Student: The target is a BLUF domain-containing protein from Sphingobacteriaceae.

Its sequence: MNAHSRPFFALIFVSSVTEILSKEEVSVIVEAERKQSNSNGLSGMAIVLGGNVLRYVEGNEENVIAEFKQASRNYNITNIIKLFDGSIAHRYFENYLFMSNVHPSLSDFKSPEMKEYLEECLSIDSMPMRIIKDFIKNNT

The starting antibody Fv: VH: EVQLQQSGPELVKPGASVKVSCKASGYTSDFPIIYWVKQNHGESLEWIAYIADLFGTSFYNQKFQGKATVTLDKSSSTAFMHLNSLTSEDSAVYYCARRENGLSFWGQGTLVTVSA VL: QAVVTQESALTTSPGETVTLTCRSSTGAVKFRNFANWVQEKPDHLFSGLIGVTSTREPGVPARFSGSLTGDKAVLTITGAQTEDEAIYFCALRLNSQAVFGGGTKLTVL

Co-folded model of the target and the binder:
Amino acid sequence: MNAHSRPFFALIFVSSVTEILSKEEVSVIVEAERKQSNSNGLSGMAIVLGGNVLRYVEGNEENVIAEFKQASRNYNITNIIKLFDGSIAHRYFENYLFMSNVHPSLSDFKSPEMKEYLEECLSIDSMPMRIIKDFIKNNT
Amino acid sequence: EVQLQQSGPELVKPGASVKVSCKASGYTSDFPIIYWVKQNHGESLEWIAYIADLFGTSFYNQKFQGKATVTLDKSSSTAFMHLNSLTSEDSAVYYCARRENGLSFWGQGTLVTVSA
Amino acid sequence: QAVVTQESALTTSPGETVTLTCRSSTGAVKFRNFANWVQEKPDHLFSGLIGVTSTREPGVPARFSGSLTGDKAVLTITGAQTEDEAIYFCALRLNSQAVFGGGTKLTVL
């Protein structure tokens, strides 16, 4: 019997970049990740602060796990550490969002609406949102 | 338990400014979000602004742009709302509320009366 | 200009289940609208009941629950009590704005 009342799954991992990439190289990676995320019905965030990367992925459990396995084979990152995996009651995001202090012009915070949403979302008292908030706090 | 204590009532003339304070005491979460809300004479509640600490940003109801300015003093756990160029339409009770998952804790309200 | 609509008044009796609704003029209410329910008791005593659709605030009795049903946010009081007589506001995040409904006056007789 499946006793789950948790229709979605979330996963957080952190990693380090292996080398500094140009804005153009990062843009290509971000767009590829956005396209793959959309095609797999996934949403979440990629956050780059200095040489540290956090990925938050949510959606269908099978596809979330597959996305993590794919990322684990990525030659552009190293020192991969999973910080969270588990069922969640709601998706926190509708899209793949990118944030970077290394290449700020690539960040998805063009509108005050998205910045405001992130502020409110990260105030939610849940494990995955607390982990994202702590990553931002500790790397800024 | 978290409590919000607001400054006392204000009676002022048209054109004046007021600064309403909202002091939090008790246990609080990191990175508070403080909402400011207006209630006119038994009418529905109207959001004015909020201030969020994580990125140090404030967000305003378009109706109150230029009327209200909100700030947060983290060292004293006190939020402030400044209302300028007051008219009789600004006479109301003003509340602060602390958001966690929801608008969990509310101040007791500050009555502002603008009278000639 | 977004509008949030609630029932103006509802009457119930102790022990009954009552449902309050919260609708948005901009479309179906979803989790991203962070539905909030706030109680106002006499002498303008405001307290939070429900945040982010369904999360009870600390100290709120289990008889209060929040959900999304169809296109709307819903507050359900299962087994209403006389002290639940109050005005209930919902608030939704709509287009970077927090918008309050007009409030529902609940009478418990």
């Amino acid at each position: 019997m499946n006793a789950h009342s948790r229709p979605f799954f979330a996963l957080i991992f952190v990693s380090s970049v292996t080398e500094i990439l140009s804005k153009e190289e990062v843009s290509v990676i971000v767009e590829a990740e956005r396209k793959q995320s959309n095609s797999n019905g996934l949403s979440g965030m990629a956050i780059v602060l200095g040489g540290n990367v956090l990925r938050y992925v949510e959606g269908n459990e099978e596809n979330v796990i597959a996305e993590f396995k794919q990322a684990s084979r990525n030659y552009n990152i190293t020192n991969i550490i999973k910080l969270f995996d588990g069922s969640i009651a709601h998706r926190y995001f509708e899209n793949y969002l990118f944030m970077s202090n290394v290449h700020p012009s690539l960040s998805d915070f063009k509108s005050p609406e998205m910045k405001e949403y992130l502020e409110e979302c990260l105030s939610i008292d849940s494990m995955p949102m607390r982990i994202i908030k702590d990553f931002i706090k500790n790397n800024t | 338990e978290v409590q919000l204590q607001q400054s006392g009532p204000e009676l002022v003339k048209p054109g004046a400014s007021v600064k309403v304070s909202c002091k939090a005491s008790g246990y609080t979460s990191d990175f508070p979000i403080i909402y400011w809300v207006k209630q006119n004479h038994g009418e529905s509640l109207e959001w004015i602004a909020y201030i969020a600490d994580l990125f140090g940003t404030s967000f305003y109801n378009q109706k109150f742009q230029g009327k209200a300015t909100v700030t947060l003093d983290k060292s004293s756990s006190t939020a402030f709302m400044h209302l300028n160029s007051l008219t009789s339409e600004d006479s109301a009770v003003y509340y602060c509320a602390r958001r966690e998952n929801g608008l969990s804790f509310w101040g007791q309200g500050t009555l502002v009366t603008v009278s000639a | 200009q977004a509008v949030v609509t609630q029932e103006s008044a509802l009457t119930t009796s102790p022990g009954e289940t009552v449902t309050l609704t919260c609708r948005s003029s901009t479309g179906a209410v979803k989790f991203r609208n962070f539905a909030n329910w706030v109680q106002e008791k006499p002498d303008h005593l405001f307290s939070g009941l429900i945040g982010v659709t369904s999360t009870r605030e600390p100290g709120v009795p289990a008889r209060f629950s929040g959900s999304l049903t169809g296109d709307k946010a819903v507050l359900t009081i299962t087994g209403a009590q006389t002290e639940d007589e109050a005005i209930y506001f919902c608030a939704l995040r709509l287009n970077s704005q927090a918008v309050f409904g007009g409030g529902t006056k609940l009478t418990v007789l």

What is the site like?

Tutor: It centres on an acidic helix carrying Glu116, Glu119 and Glu120, with Lys133 and Lys137 nearby. Numbering is sequential along each chain. All structures and effects on binding are computed predictions, not measurements.

Student: What happens with VL Arg32 to Phe and VL Ser96 to Asp?

Tutor: Predicted affinity is about unchanged, so the start remains the current lead. Phe32 trades a salt bridge to target Glu94 for packing against Tyr92, Phe93 and Glu94. Asp96 sits near the target's like-charged Glu113 and Glu116, so gains and penalties may cancel.

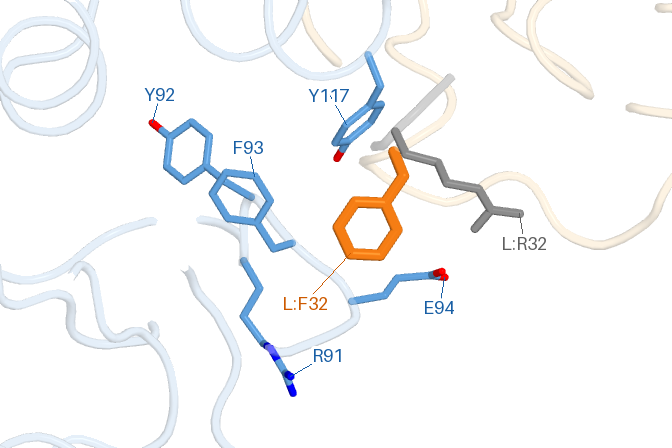
VL Arg32 (gray) to Phe (orange), with target Tyr92, Phe93 and Glu94 in blue. Throughout, dashed lines are the polar contacts of just the one model drawn; only those that persist from model to model count as bonds in the text.

Student: And VH Arg99 to Tyr with VL Thr55 to Asn?

Tutor: That ranks lower. Arg99 forms a salt bridge with target Glu120, while Thr55 has no stable contact. Losing the charge is a plausible cause, but the variant cannot be placed reliably.

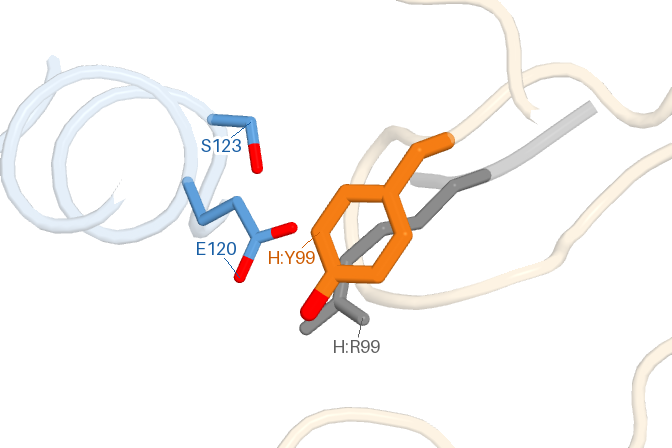
VH Arg99 to Tyr, with target Glu120 and Ser123.

Student: What about VH Arg99 to Asn alone?

Tutor: Predicted affinity decreases sharply. The pose is uncertain, but this single mutation suggests that target Glu120 needs a positive partner nearby.

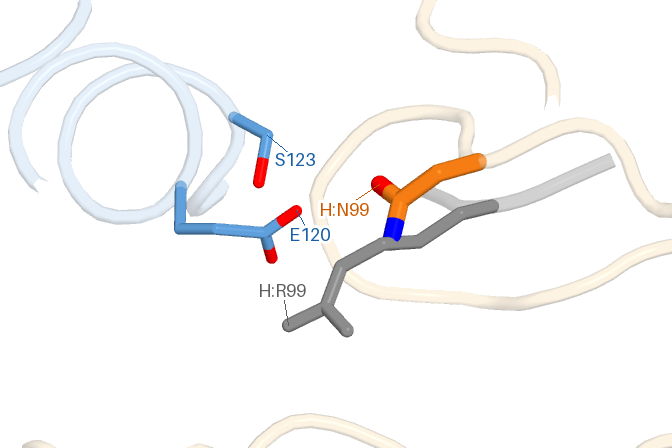
VH Arg99 to Asn, with target Glu120 and Ser123.

Student: How does VH Thr57 to Ser with VL Ala98 to Trp fare?

Tutor: It ranks higher and becomes the current lead. Unlike alanine, Trp98 reaches target Glu120, packing against it and hydrogen-bonding to it. Ser57 loses threonine's hydrogen bond to target Glu119. This step doesn't separate their contributions.

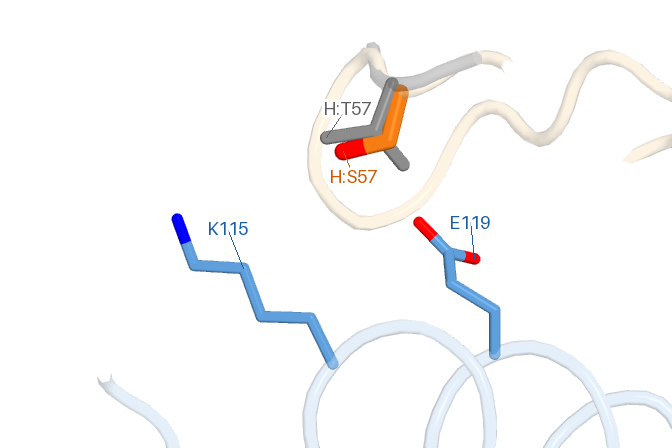
VH Thr57 to Ser, with target Lys115 and Glu119.

Student: From there, VH Asp30 to Arg and VL Phe34 to Leu?

Tutor: The variant is predicted to bind far worse, with no dependable pose. In the current lead, Phe34 rests against target Tyr117, Glu120 and Cys121, and Asp30 grazes Lys137. Leucine may fill that space poorly, and arginine may repel the lysine.

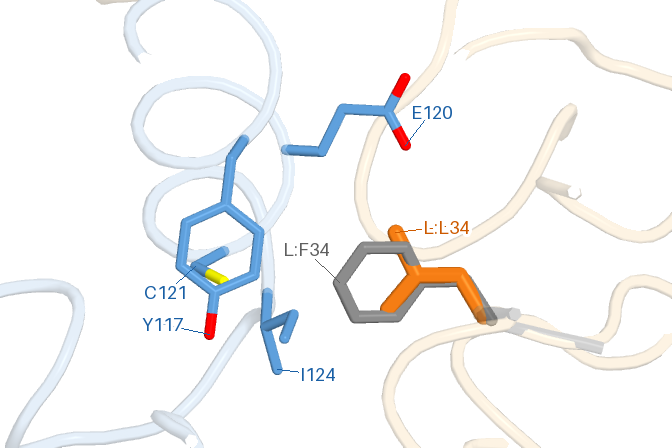
VL Phe34 to Leu, with target Tyr117, Glu120 and Cys121.

Student: What does VH Phe31 to Asp do?

Tutor: Predicted affinity increases, making this the current lead. Phenylalanine only lies against target Lys133 and Lys137. Aspartate keeps that contact and adds salt bridges to them, which probably explains the gain.

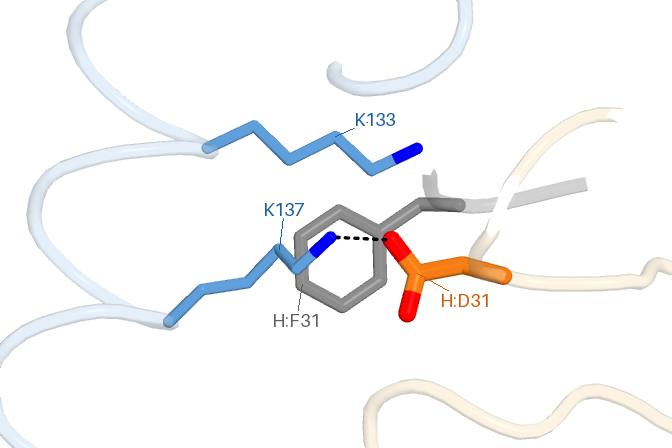
VH Phe31 to Asp, with target Lys133 and Lys137.

Student: And VH Asp31 to Tyr with VH Glu100 to Val?

Tutor: It ranks about level and isn't kept. Tyr31 loses the salt bridges but still touches the lysines and hydrogen-bonds to target Asp134, perhaps compensating. Position 100 only skims the target either way.

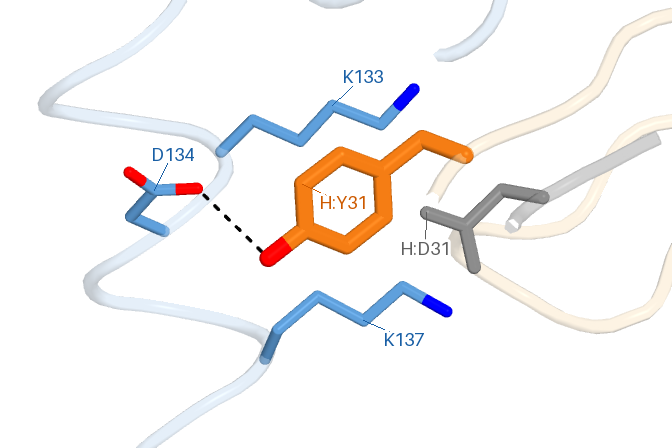
VH Asp31 to Tyr, with target Lys133, Asp134 and Lys137.

Student: What about VL Glu57 to Leu?

Tutor: It is expected to be a much weaker binder. Neither side chain makes lasting contact with the target. Hydrogen bonds shift around VH Tyr50 and VH Ser57, but the contacts don't explain so large a drop.

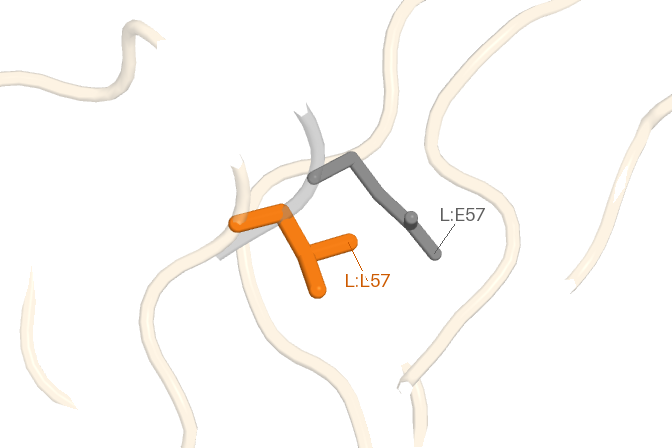
VL Glu57 to Leu, with no target residue close enough to show.

Student: Suppose a step combines VH Arg99 to Asn and VH Glu100 to Val?

Tutor: Predicted affinity decreases. Arginine's salt bridge and backbone hydrogen bond to target Glu120 disappear, and both new residues merely brush Ser123. Again, the missing charge may matter.

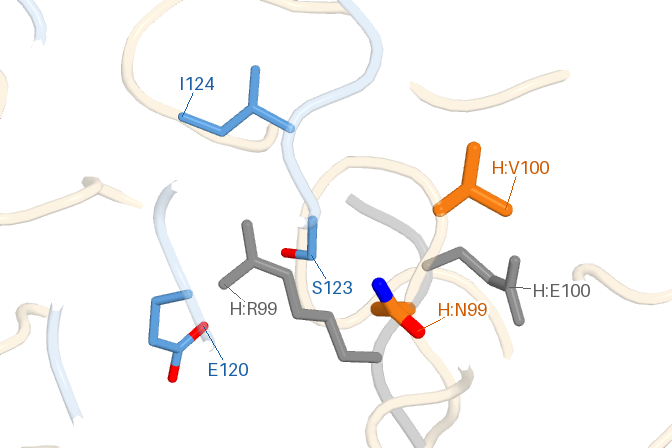
VH Arg99 to Asn and Glu100 to Val, with target Glu120 and Ser123.

Student: How about VH Pro32 to Leu with VL Thr55 to Ile?

Tutor: That ranks lower. Neither original residue engages the target, and only Ile55 gains a faint contact, with target Ile124. Elsewhere, hydrogen bonds to target Glu119 are lost. Replacing proline might reshape its loop, but the cause is unclear.

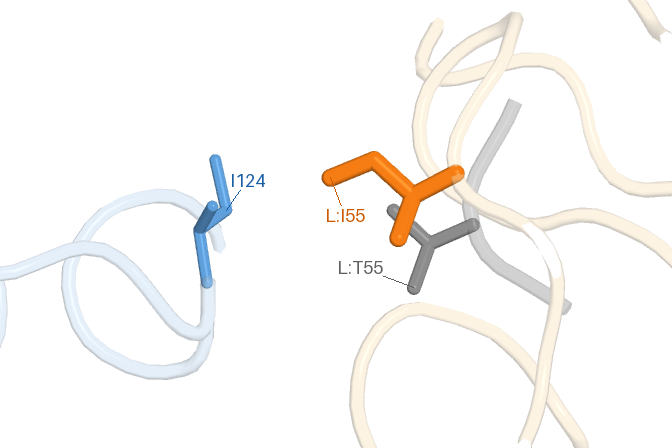
VL Thr55 to Ile, with target Ile124.

Student: And VH Ser57 to Tyr with VL Phe34 to Tyr?

Tutor: Predicted affinity decreases greatly, and the pose is unresolved. Ser57 hydrogen-bonds to target Glu119 in the current lead, while Phe34 lies against the helix. Either tyrosine could crowd a close fit.

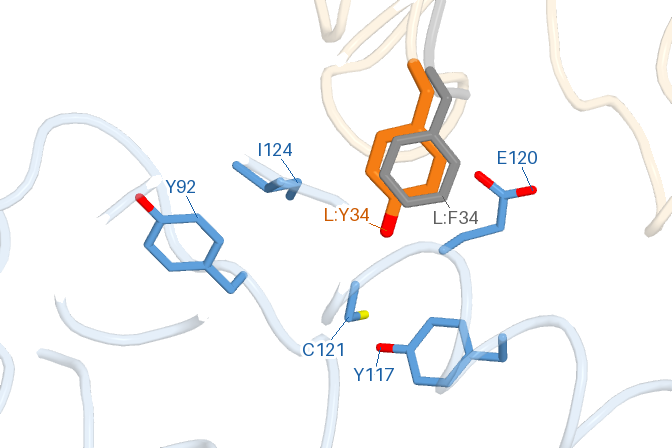
VL Phe34 to Tyr, with target Tyr117, Glu120 and Cys121.

Student: What does VH Arg99 to Asn do alone in the current lead?

Tutor: It is predicted to bind worse. Short, neutral asparagine loses the hold on target Glu120 and hardly reaches Ser123. So this mutation is costly even without VH Val100.

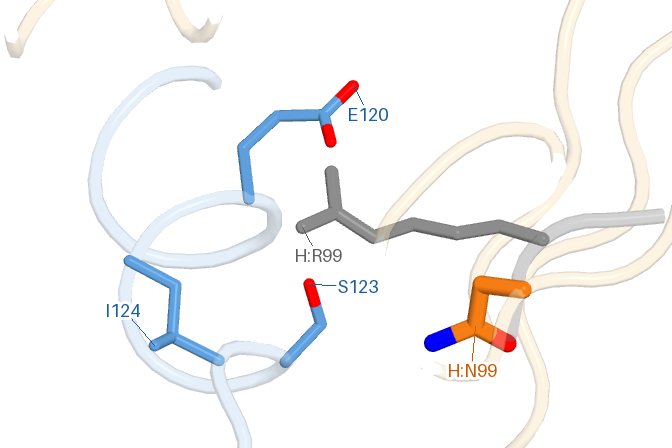
VH Arg99 to Asn, with target Glu120, Ser123 and Ile124.

Student: What about VH Phe55 to His and VH Arg99 to Leu?

Tutor: The pair ranks far lower, without a trustworthy pose. Phe55 sits against a partly hydrophobic target patch including Met99, Leu118 and Ile136, which may suit polar histidine poorly. Leu99 also removes the charge facing target Glu120.

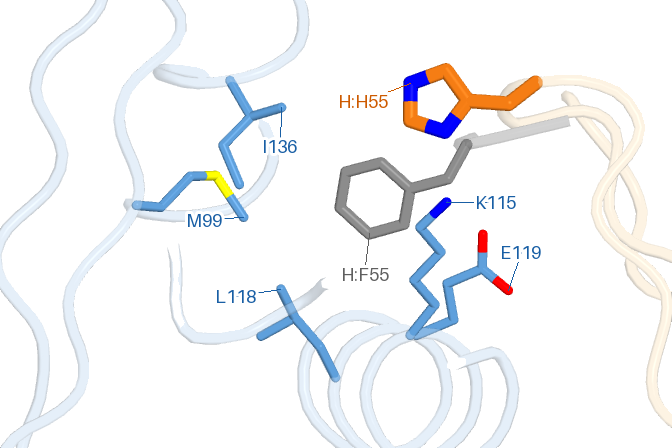
VH Phe55 to His, overlaid on the earlier pose, with target Met99, Leu118 and Ile136.

Student: And VH Arg99 to Ser with VL Arg93 to Trp?

Tutor: A much weaker binder is expected. Its placement is uncertain, but neither replacement can reproduce the arginines' salt bridges, from VH to target Glu120 and from VL to Glu116. The acidic helix is probably left short of positive partners.

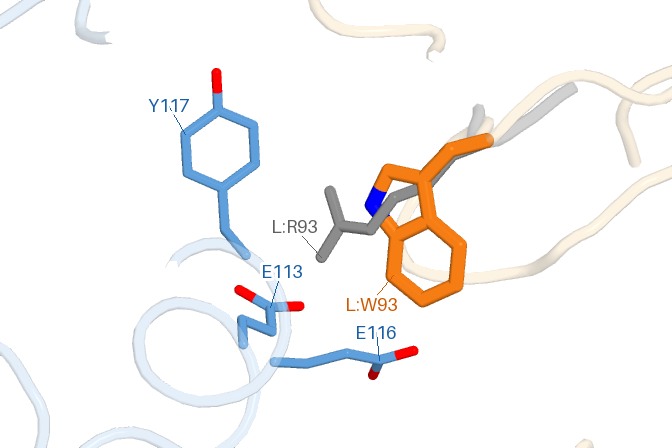
VL Arg93 to Trp, with target Glu113, Glu116 and Tyr117.

Student: How does VH Tyr35 to Gln with VH Leu54 to His fare?

Tutor: It is predicted to bind far worse. Tyr35 hydrogen-bonds to target Glu120 and Leu54 leans on Glu119. Glutamine may fall short and histidine may fit badly, though there is no reliable pose to check.

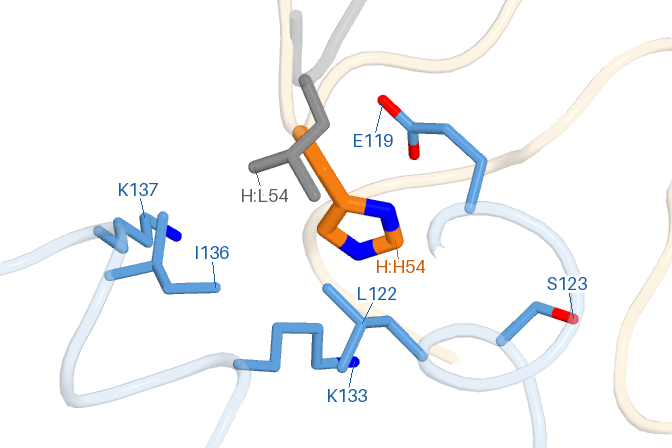
VH Leu54 to His, with target Glu119, Leu122 and Lys133.

Student: What about VH Ile33 to Tyr?

Tutor: Predicted affinity decreases steeply. Isoleucine only grazes target Glu119 and Ser123, whereas tyrosine presses against them and hydrogen-bonds to Glu119. However, VH Tyr50, Ser57 and Arg99 lose their existing hydrogen bonds. Despite new contacts elsewhere, the bulky ring may disturb its neighbours.

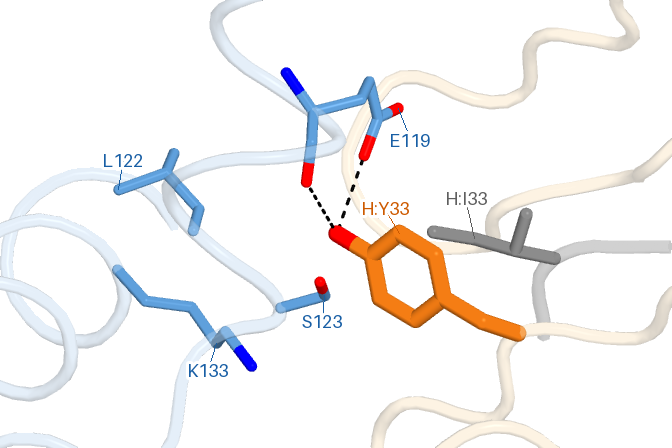
VH Ile33 to Tyr, with target Glu119 and Ser123.

Student: And VH Tyr50 to Arg with VH Arg99 to Phe?

Tutor: This ranks higher and becomes the current lead. Arg50 replaces tyrosine's hydrogen bond to target Glu119 with salt bridges to Glu119 and Glu120, while Phe99 keeps the packing against Glu120. The positive charge seems to have relocated, which could explain why losing Arg99 is tolerated here, although neither mutation appears alone.

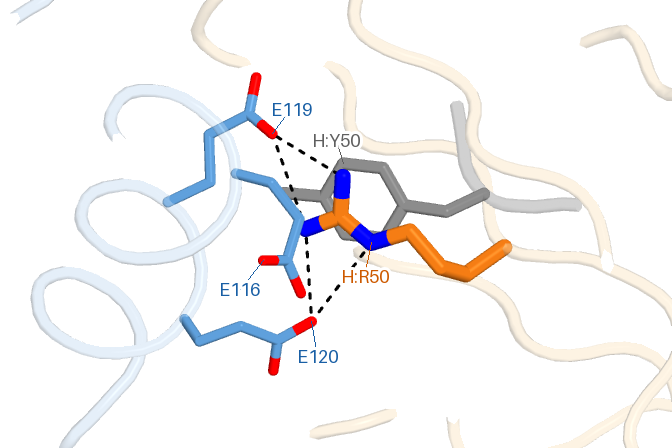
VH Tyr50 to Arg, with target Glu116, Glu119 and Glu120.

Student: Which design is best overall?

Tutor: That one, which ranks far higher than the start and has a confidently predicted interface. It carries VH Phe31 to Asp, Tyr50 to Arg, Thr57 to Ser and Arg99 to Phe, plus VL Ala98 to Trp.

Its sequence: VH: EVQLQQSGPELVKPGASVKVSCKASGYTSDDPIIYWVKQNHGESLEWIARIADLFGSSFYNQKFQGKATVTLDKSSSTAFMHLNSLTSEDSAVYYCARFENGLSFWGQGTLVTVSA VL: QAVVTQESALTTSPGETVTLTCRSSTGAVKFRNFANWVQEKPDHLFSGLIGVTSTREPGVPARFSGSLTGDKAVLTITGAQTEDEAIYFCALRLNSQWVFGGGTKLTVL

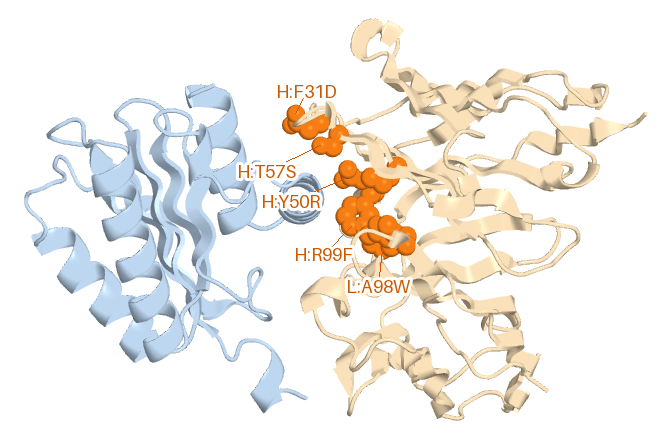
The final complex, with the target pale blue, the binder pale orange and changed side chains as orange spheres.

Student: So what does this target want from a binder?

Tutor: The predictions favor positive charge facing the acidic helix: arginine at VH 50 for target Glu119 and Glu120, alongside phenylalanine at VH 99, and arginine at VL 93 for Glu116. Aspartate at VH 31 suits the target's lysines, while VH Tyr35 and Ser57 supply hydrogen bonds. Phenylalanines at VH 55 and VL 34 provide packing and appear worth keeping, though that evidence comes from paired mutations.

They disfavor removing VH Arg99 without another positive partner for target Glu120, putting a bulky ring at VH 33, and replacing VL Glu57 with leucine, even though it lies outside the contact surface.